Interviewer: The target is CutA, a divalent-cation tolerance protein from Insolitispirillum peregrinum: MSRQTETDVQILYCTAADQQQALAIGQSLVDARLAACVNILGPMTSIYRWEDKTETSVEVAFIVKTTTECVDLAISLIKNMHSYELPCIVTVPVSGGCGDFLSWIRQSVAR

The starting binder is a nanobody: QVQLVESGGGLVQAEGSLRLSCLVSGDVSSLFLMGWYRQAPGKQREFVARILDNDDTAYADSVRGRFTISKDNSKKTLYLQMGSLQPEDTAVYYCRLINSTFYWGQGTQVTVSS

Folding the sequences together gives this model.
């Protein structure tokens, strides 16, 4: 088993207000070659504090698979399409994985 | 009300050049990301090039060095300068705009003969 400290592959964990928004963002990312794929995980309940109030809402979580070189542009696209002023968009570096799958991610994006 | 209209396609001999244009009409929120895609007969639509509002560009490997994407925000127009054209570049070329949503044009035919 081969192991690296980090790869050039990044995962974005994101939320959207609803499935329609997640689909529109995901399709745009893949079509623009800013992501290899997007996994829409479905509805979930969010509990958070906003302006000193605890709020509960139903949102949709989705995962974006991309590269370090594309990740900032992917974030910009998500922000541009998102309905929230402060959308959840966080990166998770990928430390390793199936080599063929990581290669497919690299080949699926354009720089 | 937003429409993307491609123009500039046609018949050209191999090693020739063409310049495609895509006019964005209607009231758009932004020209954040624009791109060109193409579809040859019997093939799936494929990515050709994209340009962002900060002028960052990317190209498919098959066209890098031969094609140049550019835009003129004041004219709301996207361009594709195609040089050193080959028969395998024959396709319908589509313009796309991505901002808070996405839009497709109806396409313009490019035919490269030998």
């Amino acid at each position: 088993m081969s192991r690296q400290t980090e790869t050039d592959v990044q995962i974005l964990y994101c939320t959207a207000a609803d499935q329609q928004q997640a689909l529109a963002i995901g399709q745009s990312l893949v079509d623009a070659r800013l992501a290899a794929c997007v996994n829409i995980l479905g509805p979930m309940t969010s509990i958070y504090r906003w302006e000193d109030k605890t709020e509960t809402s139903v949102e949709v979580a989705f995962i974006v698979k991309t590269t370090t070189e594309c990740v900032d542009l992917a974030i910009s696209l998500i922000k541009n399409m998102h309905s929230y002023e402060l959308p959840c968009i966080v990166t998770v570096p990928v430390s390793g994985g199936c080599g063929d799958f990581l290669s497919w991610i690299r080949q699926s994006v354009a720089r | 009300q937003v429409q993307l209209v491609e123009s500039g396609g046609g018949l050209v001999q191999a090693e020739g050049s063409l310049r495609l244009s895509c006019l964005v009409s209607g009231d758009v929120s932004s020209l954040f990301l624009m791109g060109w895609y193409r579809q040859a007969p019997g093939k799936q639509r494929e990515f050709v090039a994209r340009i962002l509002d900060n002028d960052d560009t990317a190209y498919a490997d098959s066209v890098r060095g031969r094609f140049t994407i550019s835009k003129d925000n004041s004219k709301k127009t996207l361009y594709l300068q195609m040089g050193s054209l080959q028969p395998e570049d024959t396709a319908v070329y589509y313009c796309r705009l991505i901002n808070s949503t996405f839009y497709w044009g109806q396409g313009t035919q490019v035919t490269v003969s030998s």

With each chain numbered sequentially, how does it sit?

Designer: Across helices and neighbouring loops. Binder F32 rests against target S76, L77 and N80, L33 against A32, and L52 against L73. Binder Y37 hydrogen-bonds to the backbone of target D31, R50 does so to A32 and A110, and R96 forms a salt bridge with D31. These structures and all binding effects are computed, not measured, and may be mistaken.

Interviewer: Each candidate mutates the binder's best design so far, the parent. In CDR3, S100 grazes target N80 and M81. Is S100→V likely to reinforce the interaction?

Designer: No, it likely undermines it. The model cannot place this candidate reliably. Valine's branched side chain may be awkward so near the target helix.

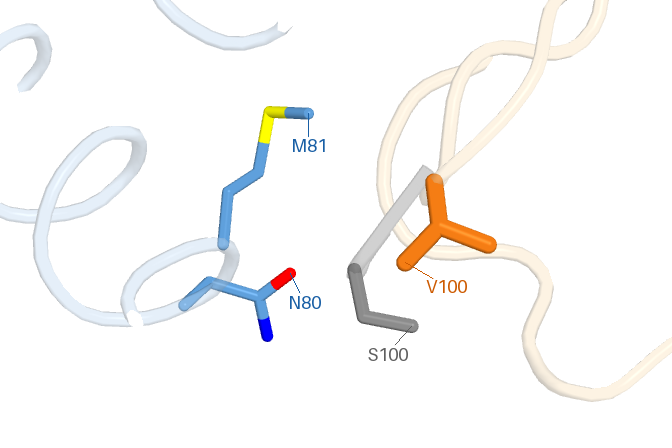
S100→V beside target N80 and M81, with the old side chain gray, the new one orange and target residues blue. Each close-up shows one of several predicted models, with close polar atoms joined by dashes; only those that persist from model to model count as bonds in the text.

Interviewer: Give a verdict on F32→Y, R50→K, D56→T and Y59→W. Besides the F32 and R50 contacts, CDR2's D56 brushes target L73, and Y59 brushes R111.

Designer: Predicted looser, with no dependable pose. Lysine keeps arginine's charge but offers fewer hydrogen bonds, though any of these mutations could be responsible.

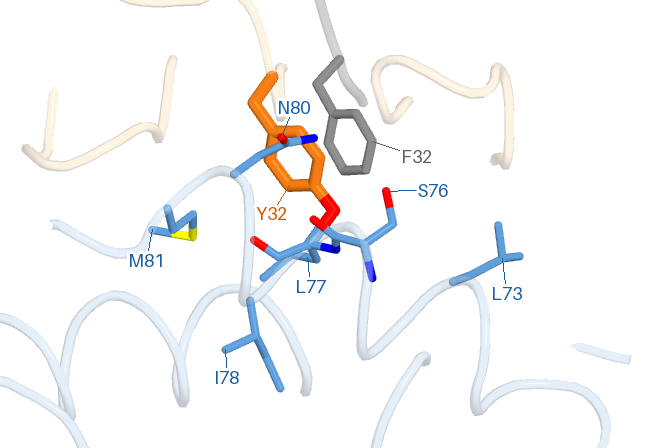
F32→Y near target S76, L77 and N80.

Interviewer: What do F32→Y and I98→G do together? F32 meets the helix around target L77, and CDR3's I98 leans on target S28.

Designer: They are predicted to loosen the interaction, and the placement is uncertain. Tyrosine adds a hydroxyl and glycine removes a side chain; their effects can't be separated.

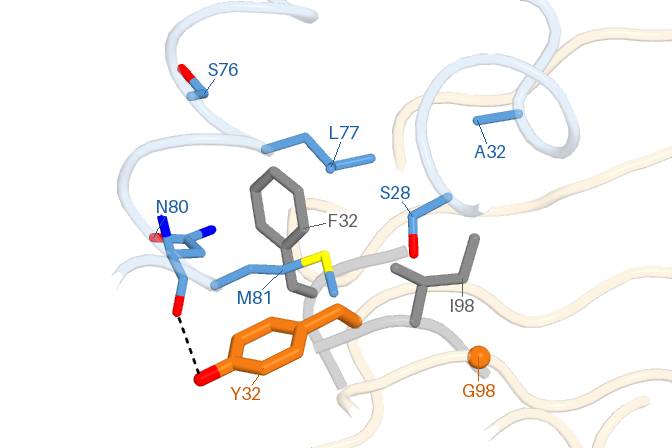
F32→Y and I98→G with target S28, L77 and N80.

Interviewer: In which direction does F32→L alone push binding, at that CDR1 contact with target S76, L77 and N80?

Designer: Downward, in the prediction, with no trustworthy pose. Leucine is still hydrophobic, so the helix probably prefers phenylalanine's broad, flat ring.

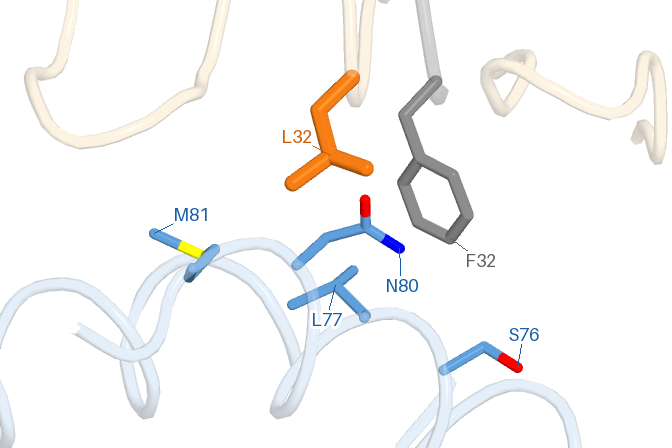
F32→L beside target S76, L77 and N80.

Interviewer: CDR3's F102 skims target A24 and S28. Is F102→D an improvement or a regression?

Designer: Neither; it is predicted to perform on par, so the parent stays. The aspartate makes no lasting contact, and the ring apparently contributes little.

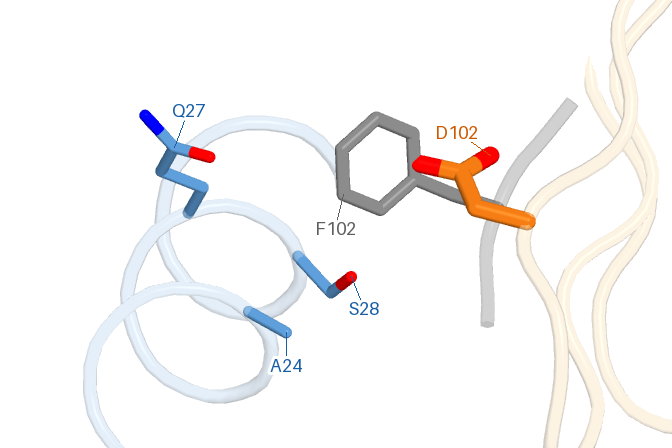
F102→D near target A24, Q27 and S28.

Interviewer: CDR1's L33 sits against target A32, while S100 is just within reach of N80 and M81. Are L33→I and S100→T likely to strengthen the interaction?

Designer: No, they likely weaken it, and no clear pose emerges. Both add branching next to the backbone, as valine does at 100, but neither is isolated here.

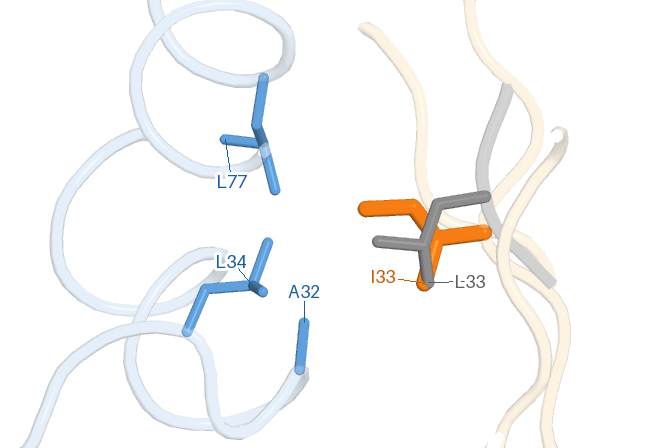
L33→I near target A32, L34 and L77.

Interviewer: Tighter, looser or the same for F32→L, R50→K, D56→E and A58→L? CDR2's A58 lies against target A110 and R111; the others meet the L73–N80 helix and the A32 and A110 backbones.

Designer: Looser, by prediction, with no settled placement. F32→L is unfavourable by itself, so this says little about the rest.

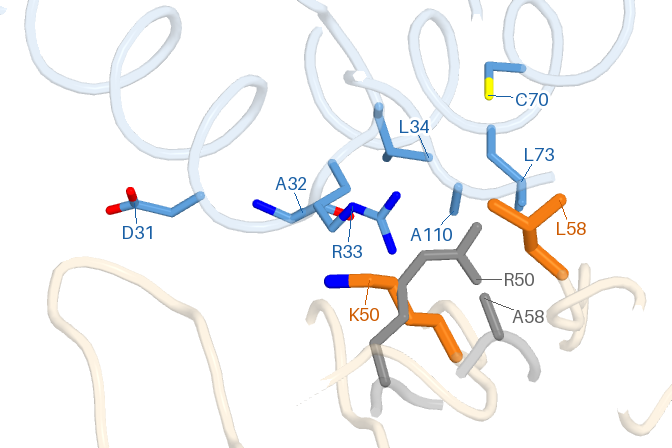
R50→K and A58→L with target A32, A110 and R111.

Interviewer: Say what A58→G and F102→T do. A58 contacts target A110 and R111, and F102 is marginal to A24 and S28.

Designer: They are predicted to tighten the interaction greatly, and this becomes the parent. G58 only grazes A110 and R111, T102 has no steady contact, and binder F47 and R50 now press against target A32. Losing the methyl group may let the binder settle closer. Position 102 looks indifferent, which points toward the glycine without proving it.

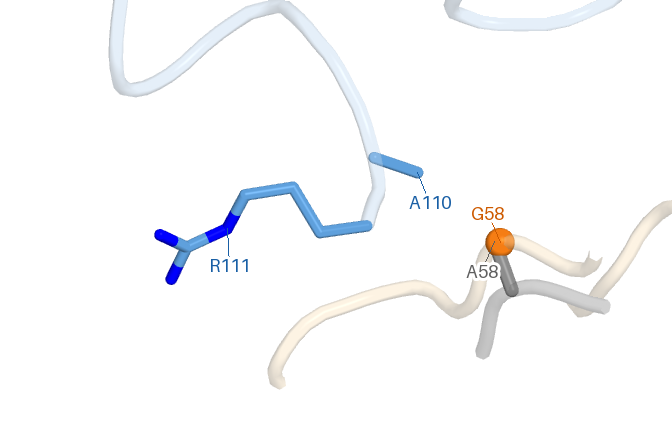
A58→G beside target A110 and R111.

Interviewer: CDR2's R50 now bonds to the backbone of target A32 and A110 and lies against A32 and L34. Which way does R50→Y push binding?

Designer: Sharply downward in the model, which finds no reliable pose. A rigid ring probably cannot match arginine's reach and its hydrogen bonds to backbone carbonyls.

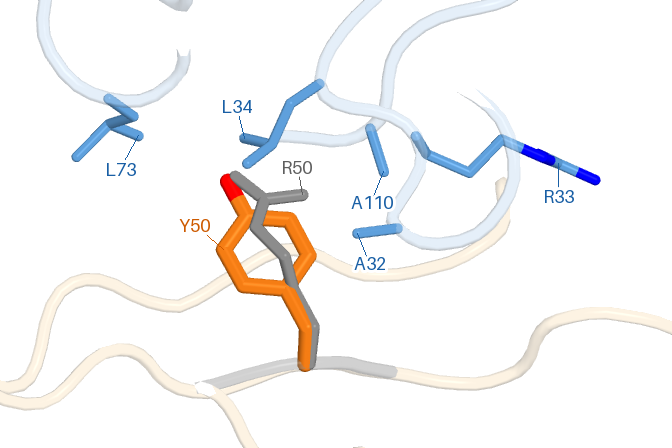
R50→Y laid onto the parent's pose, near target A32, L34 and A110.

Interviewer: Consider L33→Q, L52→I, Y59→D and S100→D. L33 touches target A32, L52 touches L73, Y59 bonds backbone to backbone with R111, and S100 brushes N80. Improvement or regression?

Designer: A large predicted regression, with the placement in doubt. Polar glutamine may suit the nonpolar A32 contact poorly, but the blame can't be assigned.

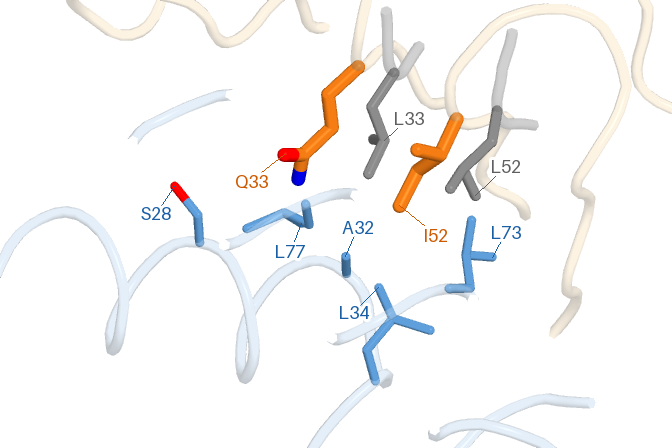
L33→Q and L52→I with target A32, L34 and L73.

Interviewer: G58 lightly meets target A110 and R111, as CDR3's N99 does N80 and M81. Are G58→A and N99→M likely to reinforce the interaction?

Designer: No, they likely undermine it severely, leaving no convincing pose. That fits a lack of room at 58, although methionine could be the problem too.

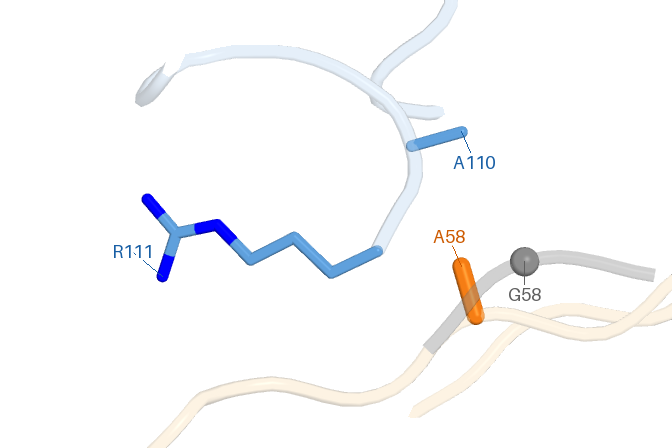
G58→A next to target A110 and R111.

Interviewer: Your verdict on I98→D, where the isoleucine rests on target S28?

Designer: Predicted much tighter, and it becomes the parent. D98 keeps the contact and adds a hydrogen bond to S28. A carboxylate is a good partner for a serine hydroxyl, which probably explains the gain in this setting.

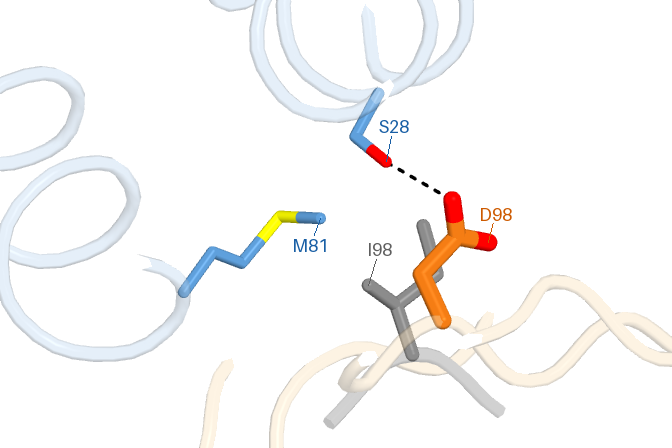
I98→D with target S28 and M81.

Interviewer: What do F32→I and R50→I do? F32 covers target L77 and N80, and R50 still bonds to the A32 and A110 backbones.

Designer: They loosen the modelled interaction greatly, and the binder shifts. I32 retains only N80, while I50 touches A32, L34 and L73 without hydrogen bonds. Binder L52 picks up target S76 and R64 picks up R111, but L33 loses A32, D56 loses L73, and Y37 loses its bond to D31. The new contacts apparently don't compensate.

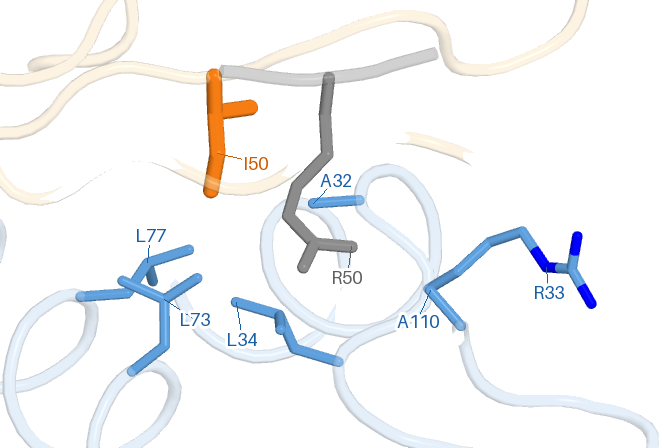
R50→I among target A32, L34, L73 and A110.

Interviewer: In which direction does L33→K move binding, at the contact with target A32?

Designer: Steeply downward, as predicted, and the pose is unresolved. Burying a charge against alanine's methyl group is probably costly.

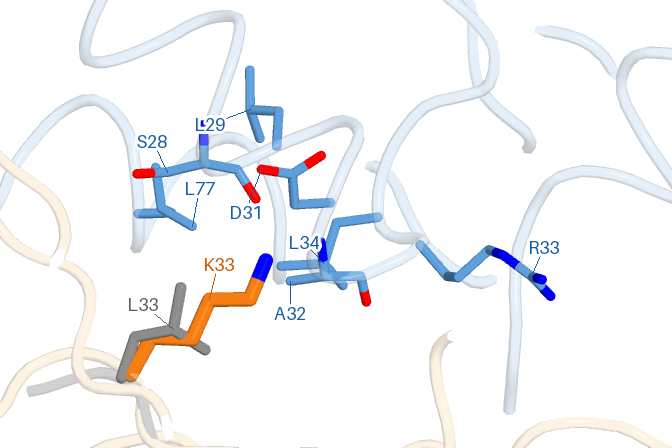
L33→K laid onto the parent's pose, near target A32, L34 and L77.

Interviewer: Take F32→M, R50→G, L52→T and D56→N. F32 and R50 sit as before, L52 touches target L34 and L73, and D56 touches L73 and forms a salt bridge with R111. Better or worse than the parent?

Designer: Far worse in the prediction, with no credible placement. A ring, backbone bonding, hydrophobic bulk and a charge all go at once, so no single cause stands out.

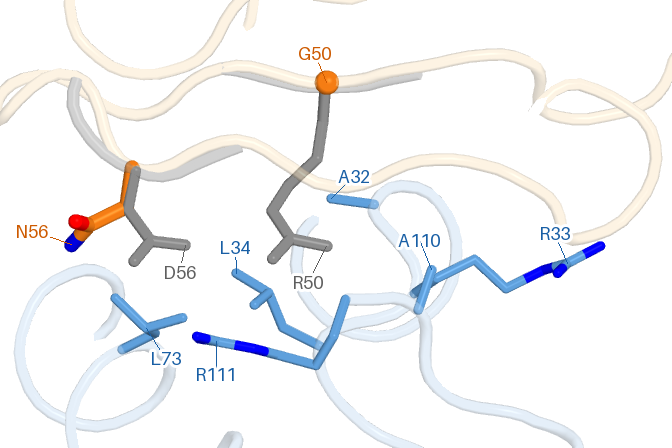
R50→G and D56→N laid onto the parent's pose, with target A32, L73, A110 and R111.

Interviewer: Are S29→P, D56→N, D98→I and S100→G likely to reinforce the interaction? S29, in CDR1, and S100 have no steady contact. D56 meets target L73 and R111, and D98 bonds to S28.

Designer: Yes, likely reinforced, and all are carried forward. G100's backbone and N99 now hydrogen-bond to target N80, and I98 rests on M81 rather than S28. N56 keeps L73 without the salt bridge, R96 lets go of D31, and P29 makes no lasting contact. Glycine may let CDR3 turn toward N80 and M81, giving isoleucine a nonpolar partner, but the credit belongs to the set.

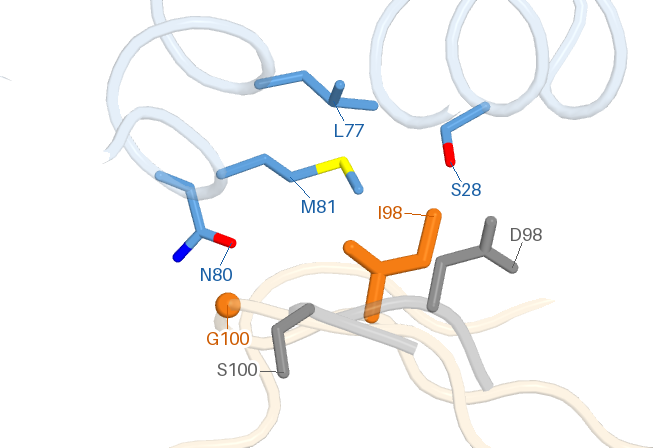
D98→I and S100→G with target S28, N80 and M81.

Interviewer: G58 still just brushes target A110 and R111. Tighter, looser or the same with G58→Q?

Designer: Much looser, by prediction, with no secure pose. This mutation stands alone, so it is better evidence that a side chain here crowds the target's tail.

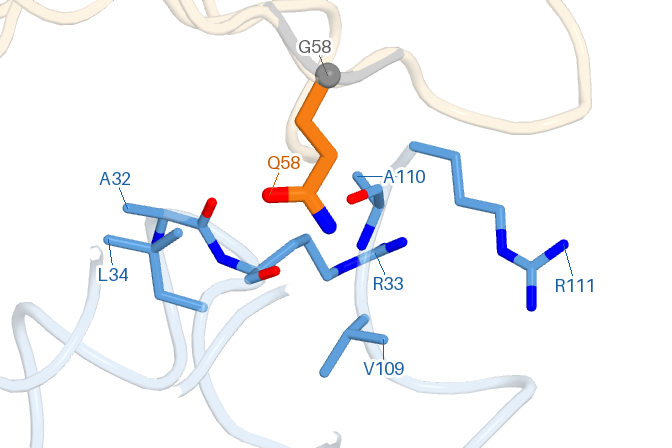
G58→Q laid onto the parent's pose, beside target A110 and R111.

Interviewer: Say what T102→N does, where the threonine skims target S28.

Designer: Nothing notable; the predicted interaction holds, and the parent stays. N102 gains a hydrogen bond to S28, but the contacts don't explain why that brings no benefit.

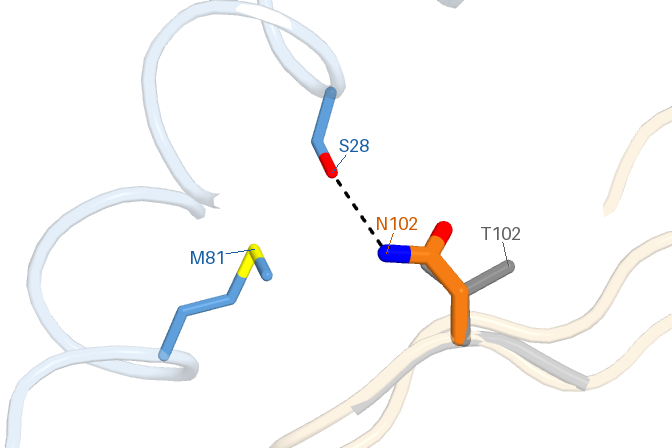
T102→N near target S28 and M81.

Interviewer: Which design is best overall?

Designer: The one carrying S29→P, D56→N, A58→G, S100→G and F102→T, with isoleucine restored at 98. It is predicted to bind far better than the start, with a confidently modelled interface: QVQLVESGGGLVQAEGSLRLSCLVSGDVPSLFLMGWYRQAPGKQREFVARILDNDNTGYADSVRGRFTISKDNSKKTLYLQMGSLQPEDTAVYYCRLINGTTYWGQGTQVTVSS

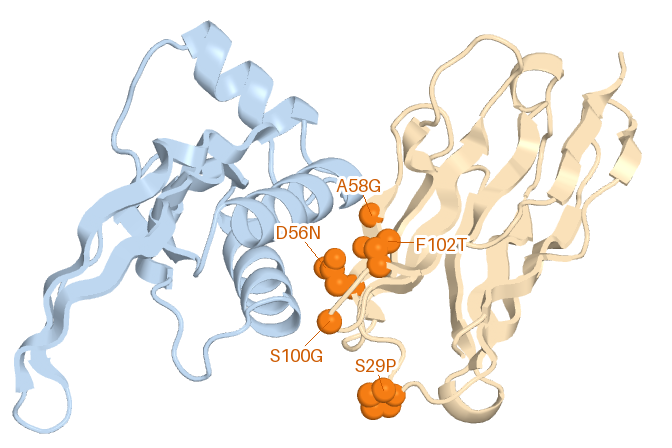
The final complex, target pale blue and binder pale orange, with side chains that differ from the start as orange spheres.

Interviewer: What does this target want from a binder?

Designer: The predictions favour phenylalanine at binder position 32 against target S76, L77 and N80, leucine at 33 against A32, and arginine at 50 bonding to A32's backbone. Around them, Y37 holds target D31, F47 covers A32, R33 and A110, L52 and N56 meet L73, and Y59's backbone pairs with R111, though none of these is varied alone.

They also favour glycine at 58, beside the target's tail. In CDR3, either aspartate at 98 bonds to target S28 or, in the best design, isoleucine there meets M81 while N99 and G100 bond to N80. Position 102 tolerates varied side chains. They disfavour losing the ring at 32, a positive charge at 33, replacing the arginine at 50, bulk at 58 and valine at 100.